Mutational analysis of a nanobody against a Levybacteria four-helix bundle protein

The target was a four-helix bundle protein from Candidatus Levybacteria: MFRFRKFPVFQDSKRLHKEVIILTGNFPNKYYYLADQVRRSSLSVVLNIAEGSSKQSDKDFNRFIATALGSVDETITCIEIAKDLKLITEAKFSNFEKEYESVSKQLGGLSKYLKNRL

The starting nanobody, numbered sequentially along its chain, was: QVQLVESGGGLVQTGDSLRLSCAASGRTEDLFMMGWFRQAPGKERELVAAIYPATDVKYYADFAKGRFTISRDNAKNMLYLRMSSLKPEDTAVYYCAAFFLERPGSRRDEDDYWGQGTQVTVSS

All structures and binding changes were predicted computationally, and none was measured in the laboratory.

(1) Mutating the nanobody's threonine 55 to asparagine (CDR2) and arginine 103 to tyrosine (CDR3) raised predicted affinity greatly. Asn55 still packed against target Gly109, left Lys112 and gained a hydrogen bond to the Lys105 backbone. Tyr103 only grazed the target, giving up a salt bridge to Asp58 but removing a positive charge beside Arg117. Either mutation may have helped, and both entered the parent sequence.

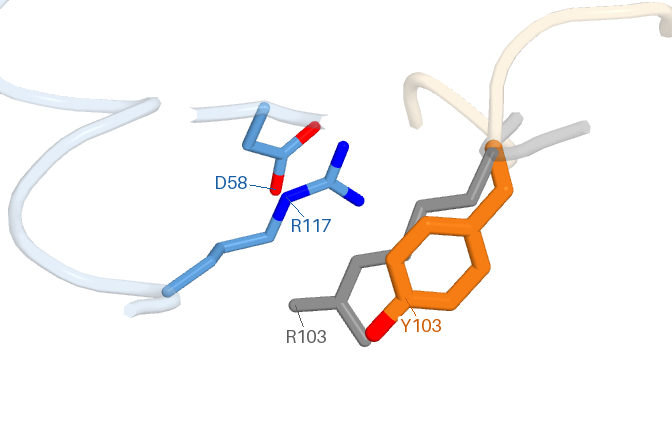
Arginine 103 to tyrosine near target Asp58 and Arg117, with the old side chain gray, the new one orange and target residues blue. Here and below, any dashes link polar atoms that lie close in one sampled model; the discussion ignores those that don't recur across predictions.

(2) With tyrosine 52 to phenylalanine (CDR2) and tyrosine 103 to alanine, modelled binding was far worse than the parent's. Lacking a hydroxyl, Phe52 lost the hydrogen bond to target Gln106, along with contact at Gly109. Since position 103 had made little contact, the loss at 52 seemed the likelier cause.

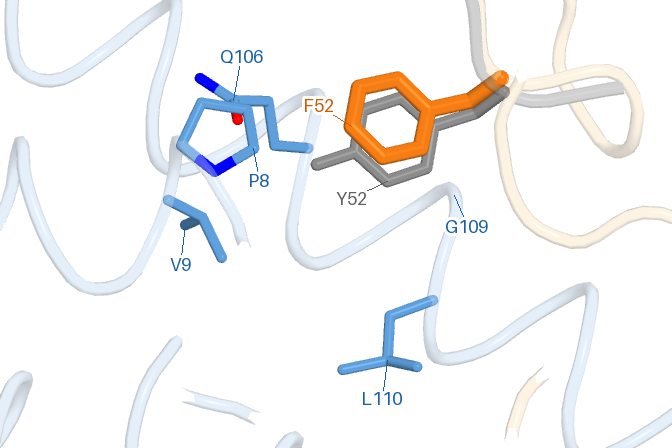
Tyrosine 52 to phenylalanine, with target Gln106, Gly109 and Leu110.

(3) Aspartate 30 to phenylalanine (CDR1), tyrosine 52 to threonine, asparagine 55 to serine and valine 57 to aspartate (CDR2) were together predicted to be far worse. The complex could not be modelled reliably. The original residues had engaged target Tyr113, Gln106, Gly109 and Lys105, but no single mutation could be blamed.

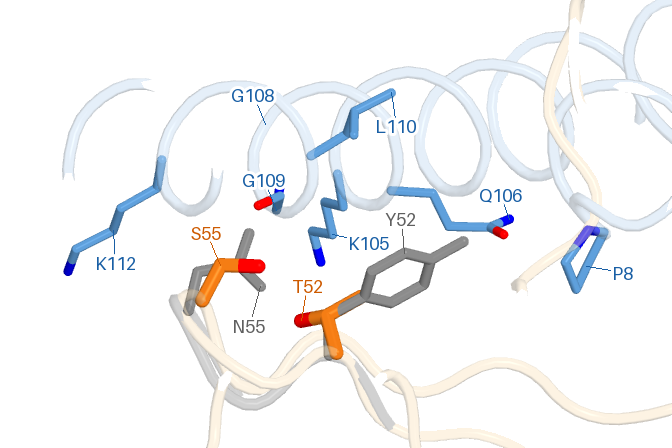
Asparagine 55 to serine and tyrosine 52 to threonine, laid onto the parent's pose beside target Lys105, Gln106 and Gly109.

(4) For aspartate 30 to glutamate with asparagine 55 to phenylalanine, predicted affinity fell sharply. Again, no dependable binding arrangement emerged. Glutamate preserved the charge at 30, whereas a phenyl ring could not reproduce the asparagine side chain's hydrogen bonding, making the target's Lys105 backbone a plausible site of the loss.

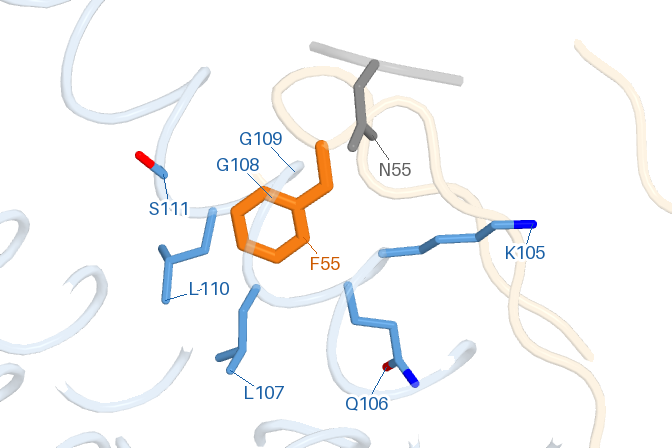
Asparagine 55 to phenylalanine, laid onto the parent's pose near target Lys105, Gly108 and Gly109.

(5) After alanine 54 to tyrosine (CDR2) and serine 106 to tyrosine (CDR3), computed binding was worse than the parent's. Tyr54 retained alanine's backbone hydrogen bond to target Lys112 and its packing against Lys112 and Tyr113, and also reached Asn116. Nanobody position 106 made no stable contact in either form. These contacts did not explain the decline.

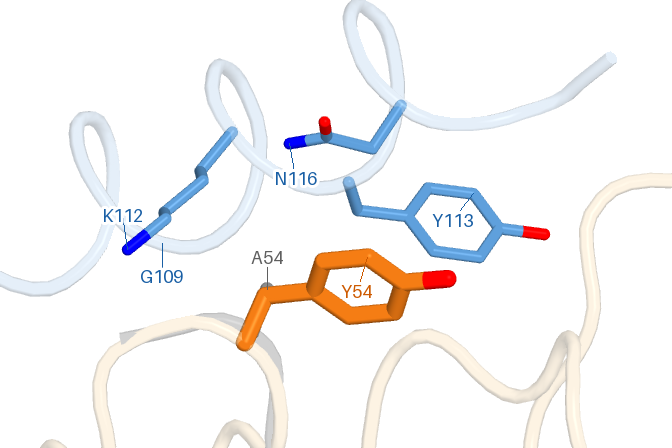
Alanine 54 to tyrosine, with target Lys112, Tyr113 and Asn116.

(6) Phenylalanine 32 to leucine (CDR1) with valine 57 to alanine was predicted to bind better. Leu32 kept target Phe7 and Tyr113 but lost Leu110, while Ala57 kept Lys105 but lost Gln106. Nanobody Tyr59 also lost its hydrogen bond to target Asp12. Smaller side chains may have eased the fit, although the contacts showed no clear gain. This mutant became the parent.

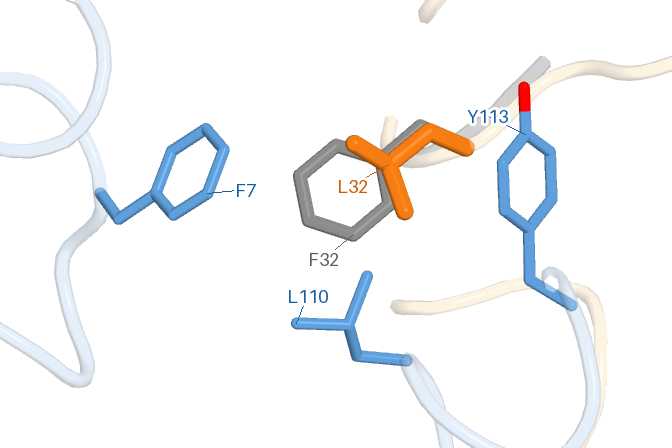
Phenylalanine 32 to leucine, with target Phe7, Leu110 and Tyr113.

(7) For the CDR3 mutant combining phenylalanine 100 to leucine, glycine 105 to aspartate, arginine 108 to methionine and aspartate 112 to glutamate, predicted affinity rose. Position 100 still only brushed target Tyr113, positions 105 and 108 made no lasting contact, and Glu112 lost aspartate's salt bridge to target Lys6. The benefit may have been indirect: nanobody Asp30 now paired with target Arg117, and Leu32 packed against target Phe4 and Leu110. All four mutations were carried forward.

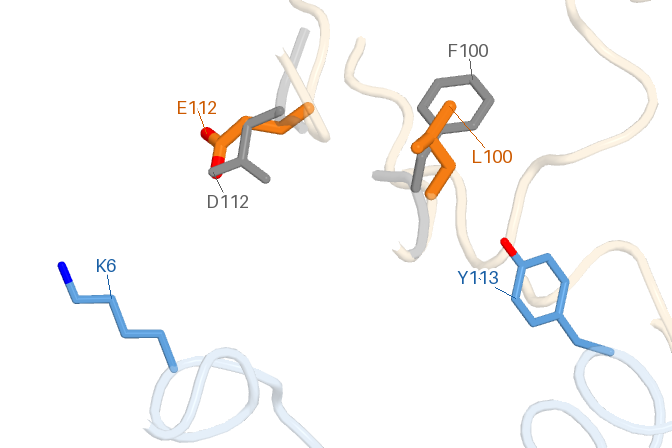
Phenylalanine 100 to leucine and aspartate 112 to glutamate, with target Lys6 and Tyr113.

(8) With phenylalanine 99 to valine and leucine 101 to glutamate, both in CDR3, modelled binding was far worse than the parent's. The nanobody shifted, and Val99 met target Phe2 instead of Phe7. Glu101 kept the backbone hydrogen bonds to target Tyr113 and Arg117 but lost leucine's packing against Phe4, Phe61 and Tyr113. This aromatic cluster probably suited a carboxylate poorly.

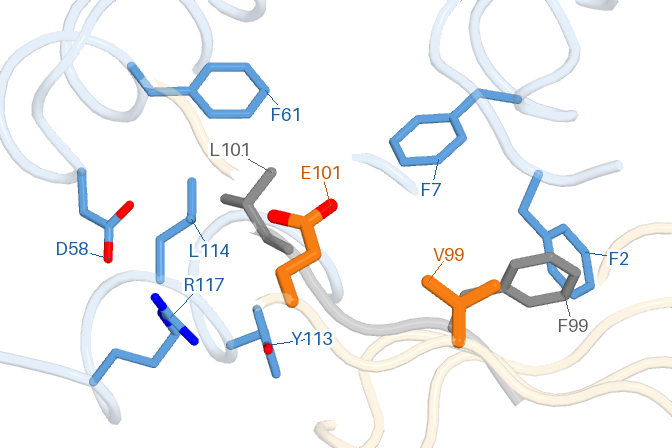
Leucine 101 to glutamate and phenylalanine 99 to valine, with target Phe2, Phe7, Phe61 and Tyr113.

(9) Leucine 31 to isoleucine (CDR1) with tyrosine 52 to leucine was predicted to be worse. Position 31 remained marginal to the interface. Leu52 still lay against target Gly109 but neither packed against nor hydrogen-bonded to Gln106, again suggesting that tyrosine's reach and polar tip mattered.

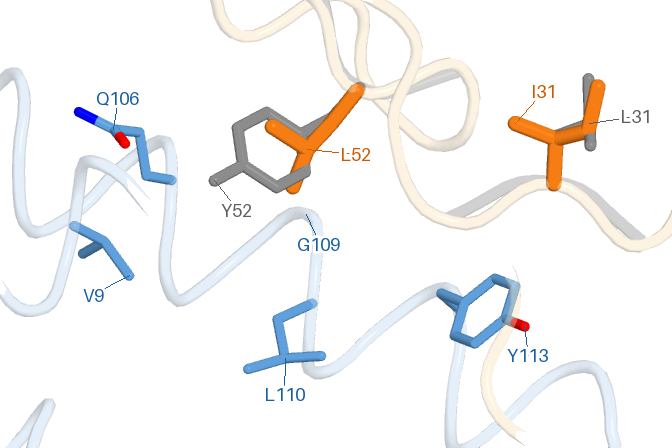
Tyrosine 52 to leucine and leucine 31 to isoleucine, with target Gln106, Gly109 and Tyr113.

(10) For tyrosine 52 to histidine with tyrosine 103 to lysine, computed affinity fell. His52 touched target Gln106 without hydrogen bonding and lost Gly109. In the current parent, Tyr103 packed along target Gln56, Ser57 and Asp58, hydrogen-bonding to the backbone of the latter two and to the Asp58 side chain. Lys103 abandoned this network and lay against the similarly charged Arg117. Both mutations plausibly contributed.

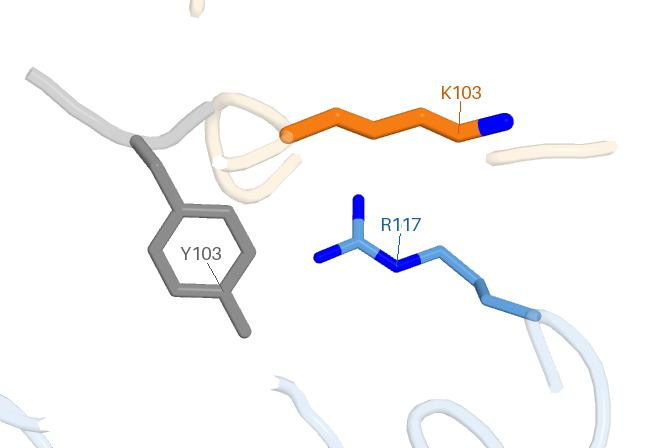
Tyrosine 103 to lysine beside target Arg117, with the parent laid onto the new pose.

(11) After leucine 32 to valine, tyrosine 52 to threonine, alanine 54 to glutamine and glutamate 102 to tryptophan (CDR3), predicted binding was far worse than the parent's. Val32 exchanged target Phe4 and Leu110 for Phe7, Thr52 lost Gln106, and Gln54 merely preserved alanine's contacts. Backbone hydrogen bonds from position 102 to target Arg3, and from nanobody Leu101 to target Tyr113 and Arg117, disappeared, so the cost was probably spread across the interface.

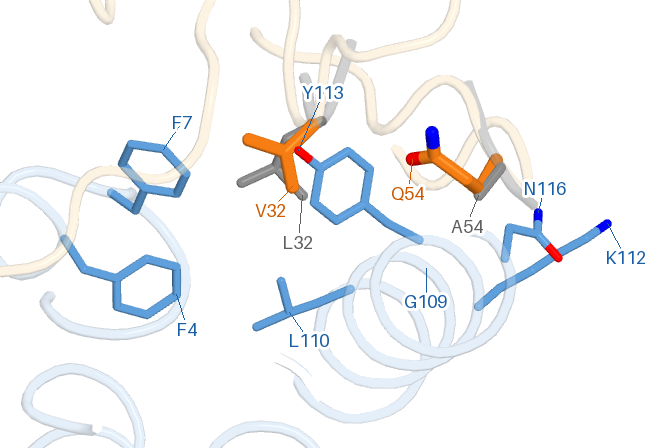
Alanine 54 to glutamine and leucine 32 to valine, with target Phe4, Phe7, Lys112 and Tyr113.

(12) Leucine 31 to methionine, asparagine 55 to tyrosine, and the CDR3 mutations aspartate 105 to histidine and aspartate 111 to histidine were jointly predicted to be far worse. Of these positions, only 55 engaged the target appreciably. Tyr55 covered target Gly108, Gly109 and Lys112 but lost the bond to the Lys105 backbone, and neighbouring Ala54 lost its bond to target Lys112. Broader packing apparently did not compensate.

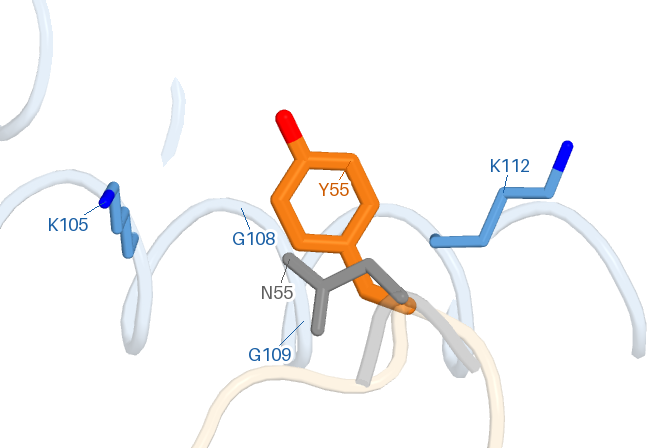
Asparagine 55 to tyrosine, with target Lys105, Gly108, Gly109 and Lys112.

(13) For alanine 54 to valine with alanine 57 to proline, modelled affinity dropped steeply. Val54 added packing against target Gly109 but lost the backbone hydrogen bond to Lys112, while Pro57 still touched target Lys105. Branched valine and rigid proline both restrict backbone geometry and may have distorted CDR2.

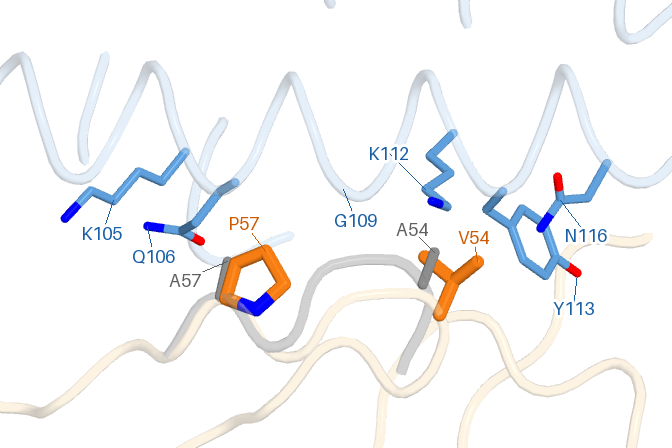
Alanine 54 to valine and alanine 57 to proline, with target Lys105, Gly109 and Lys112.

(14) With leucine 31 to phenylalanine, tyrosine 52 to leucine, tyrosine 59 to phenylalanine (CDR2) and proline 104 to isoleucine (CDR3), expected binding was worse than the parent's. Leu52 packed against target Gln106 and Gly109 without a hydrogen bond, and Phe59 kept target Pro8 but exchanged Gln106 for Asp12. Positions 31 and 104 were peripheral, so the weakened hold on Gln106 was a likely cause.

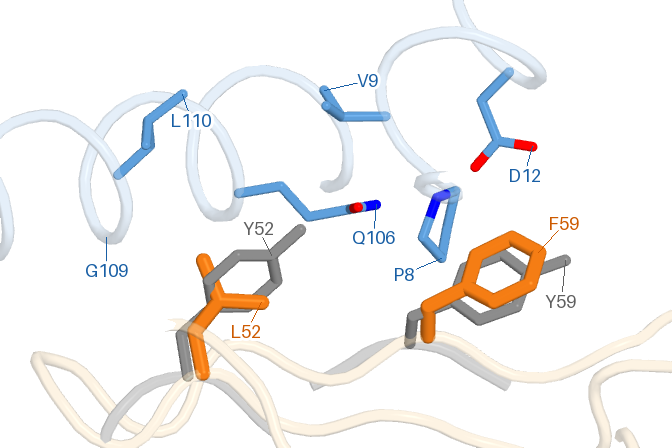
Tyrosine 52 to leucine and tyrosine 59 to phenylalanine, with target Pro8, Asp12 and Gln106.

(15) Leucine 31 to phenylalanine with aspartate 111 to arginine made essentially no predicted difference, and the parent was retained. Position 31 still only skimmed target Tyr113, and 111 had no persistent partner. Nanobody Asp30 lost its salt bridge to target Arg117 and Glu102 its bond to target Arg3, suggesting that these contacts were dispensable or offset by new CDR3 packing.

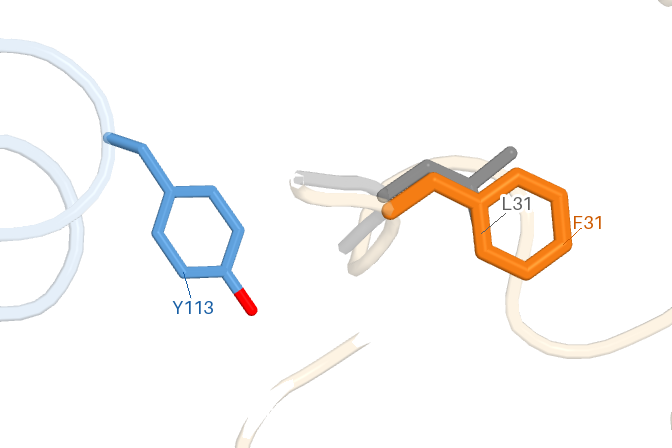
Leucine 31 to phenylalanine beside target Tyr113.

The best design was mutant 7, which also carried the mutations of mutants 1 and 6. It had a confidently modelled interface and was predicted to bind far better than the starting nanobody: QVQLVESGGGLVQTGDSLRLSCAASGRTEDLLMMGWFRQAPGKERELVAAIYPANDAKYYADFAKGRFTISRDNAKNMLYLRMSSLKPEDTAVYYCAAFLLEYPDSRMDEDEYWGQGTQVTVSS

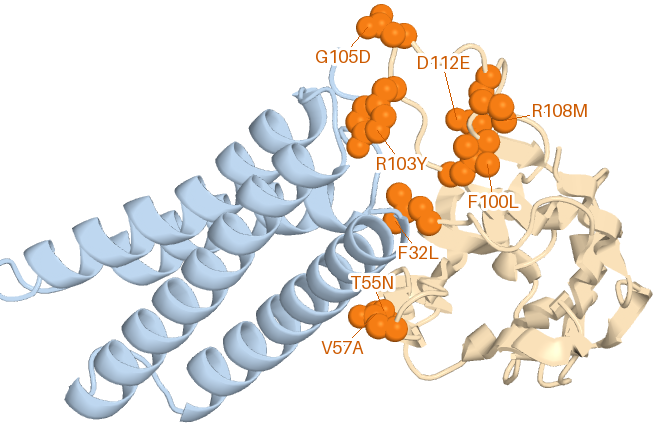
The final complex, with the target pale blue, the nanobody pale orange and the side chains that differ from the start as orange spheres.

Because mutations were always combined, preferences at individual positions remained inferences. Along the target helix from Lys105 to Tyr113, the predictions favored a CDR2 with tyrosine at 52 to hydrogen-bond to Gln106, asparagine at 55 to reach the Lys105 backbone, and small alanines at 54 and 57. Against the target's nonpolar surface of Phe4, Phe7, Pro8, Phe61, Leu110 and Tyr113, they favored leucines at nanobody positions 32 and 101, with Phe99 and Tyr59 alongside. At 103, they favored tyrosine, which could both pack and hydrogen-bond along the target's Gln56 to Asp58 stretch. They argued against replacing Tyr52, enlarging position 54, placing a ring at 55, introducing proline at 57 or a carboxylate at 101, and leaving a positive charge at 103 near target Arg117.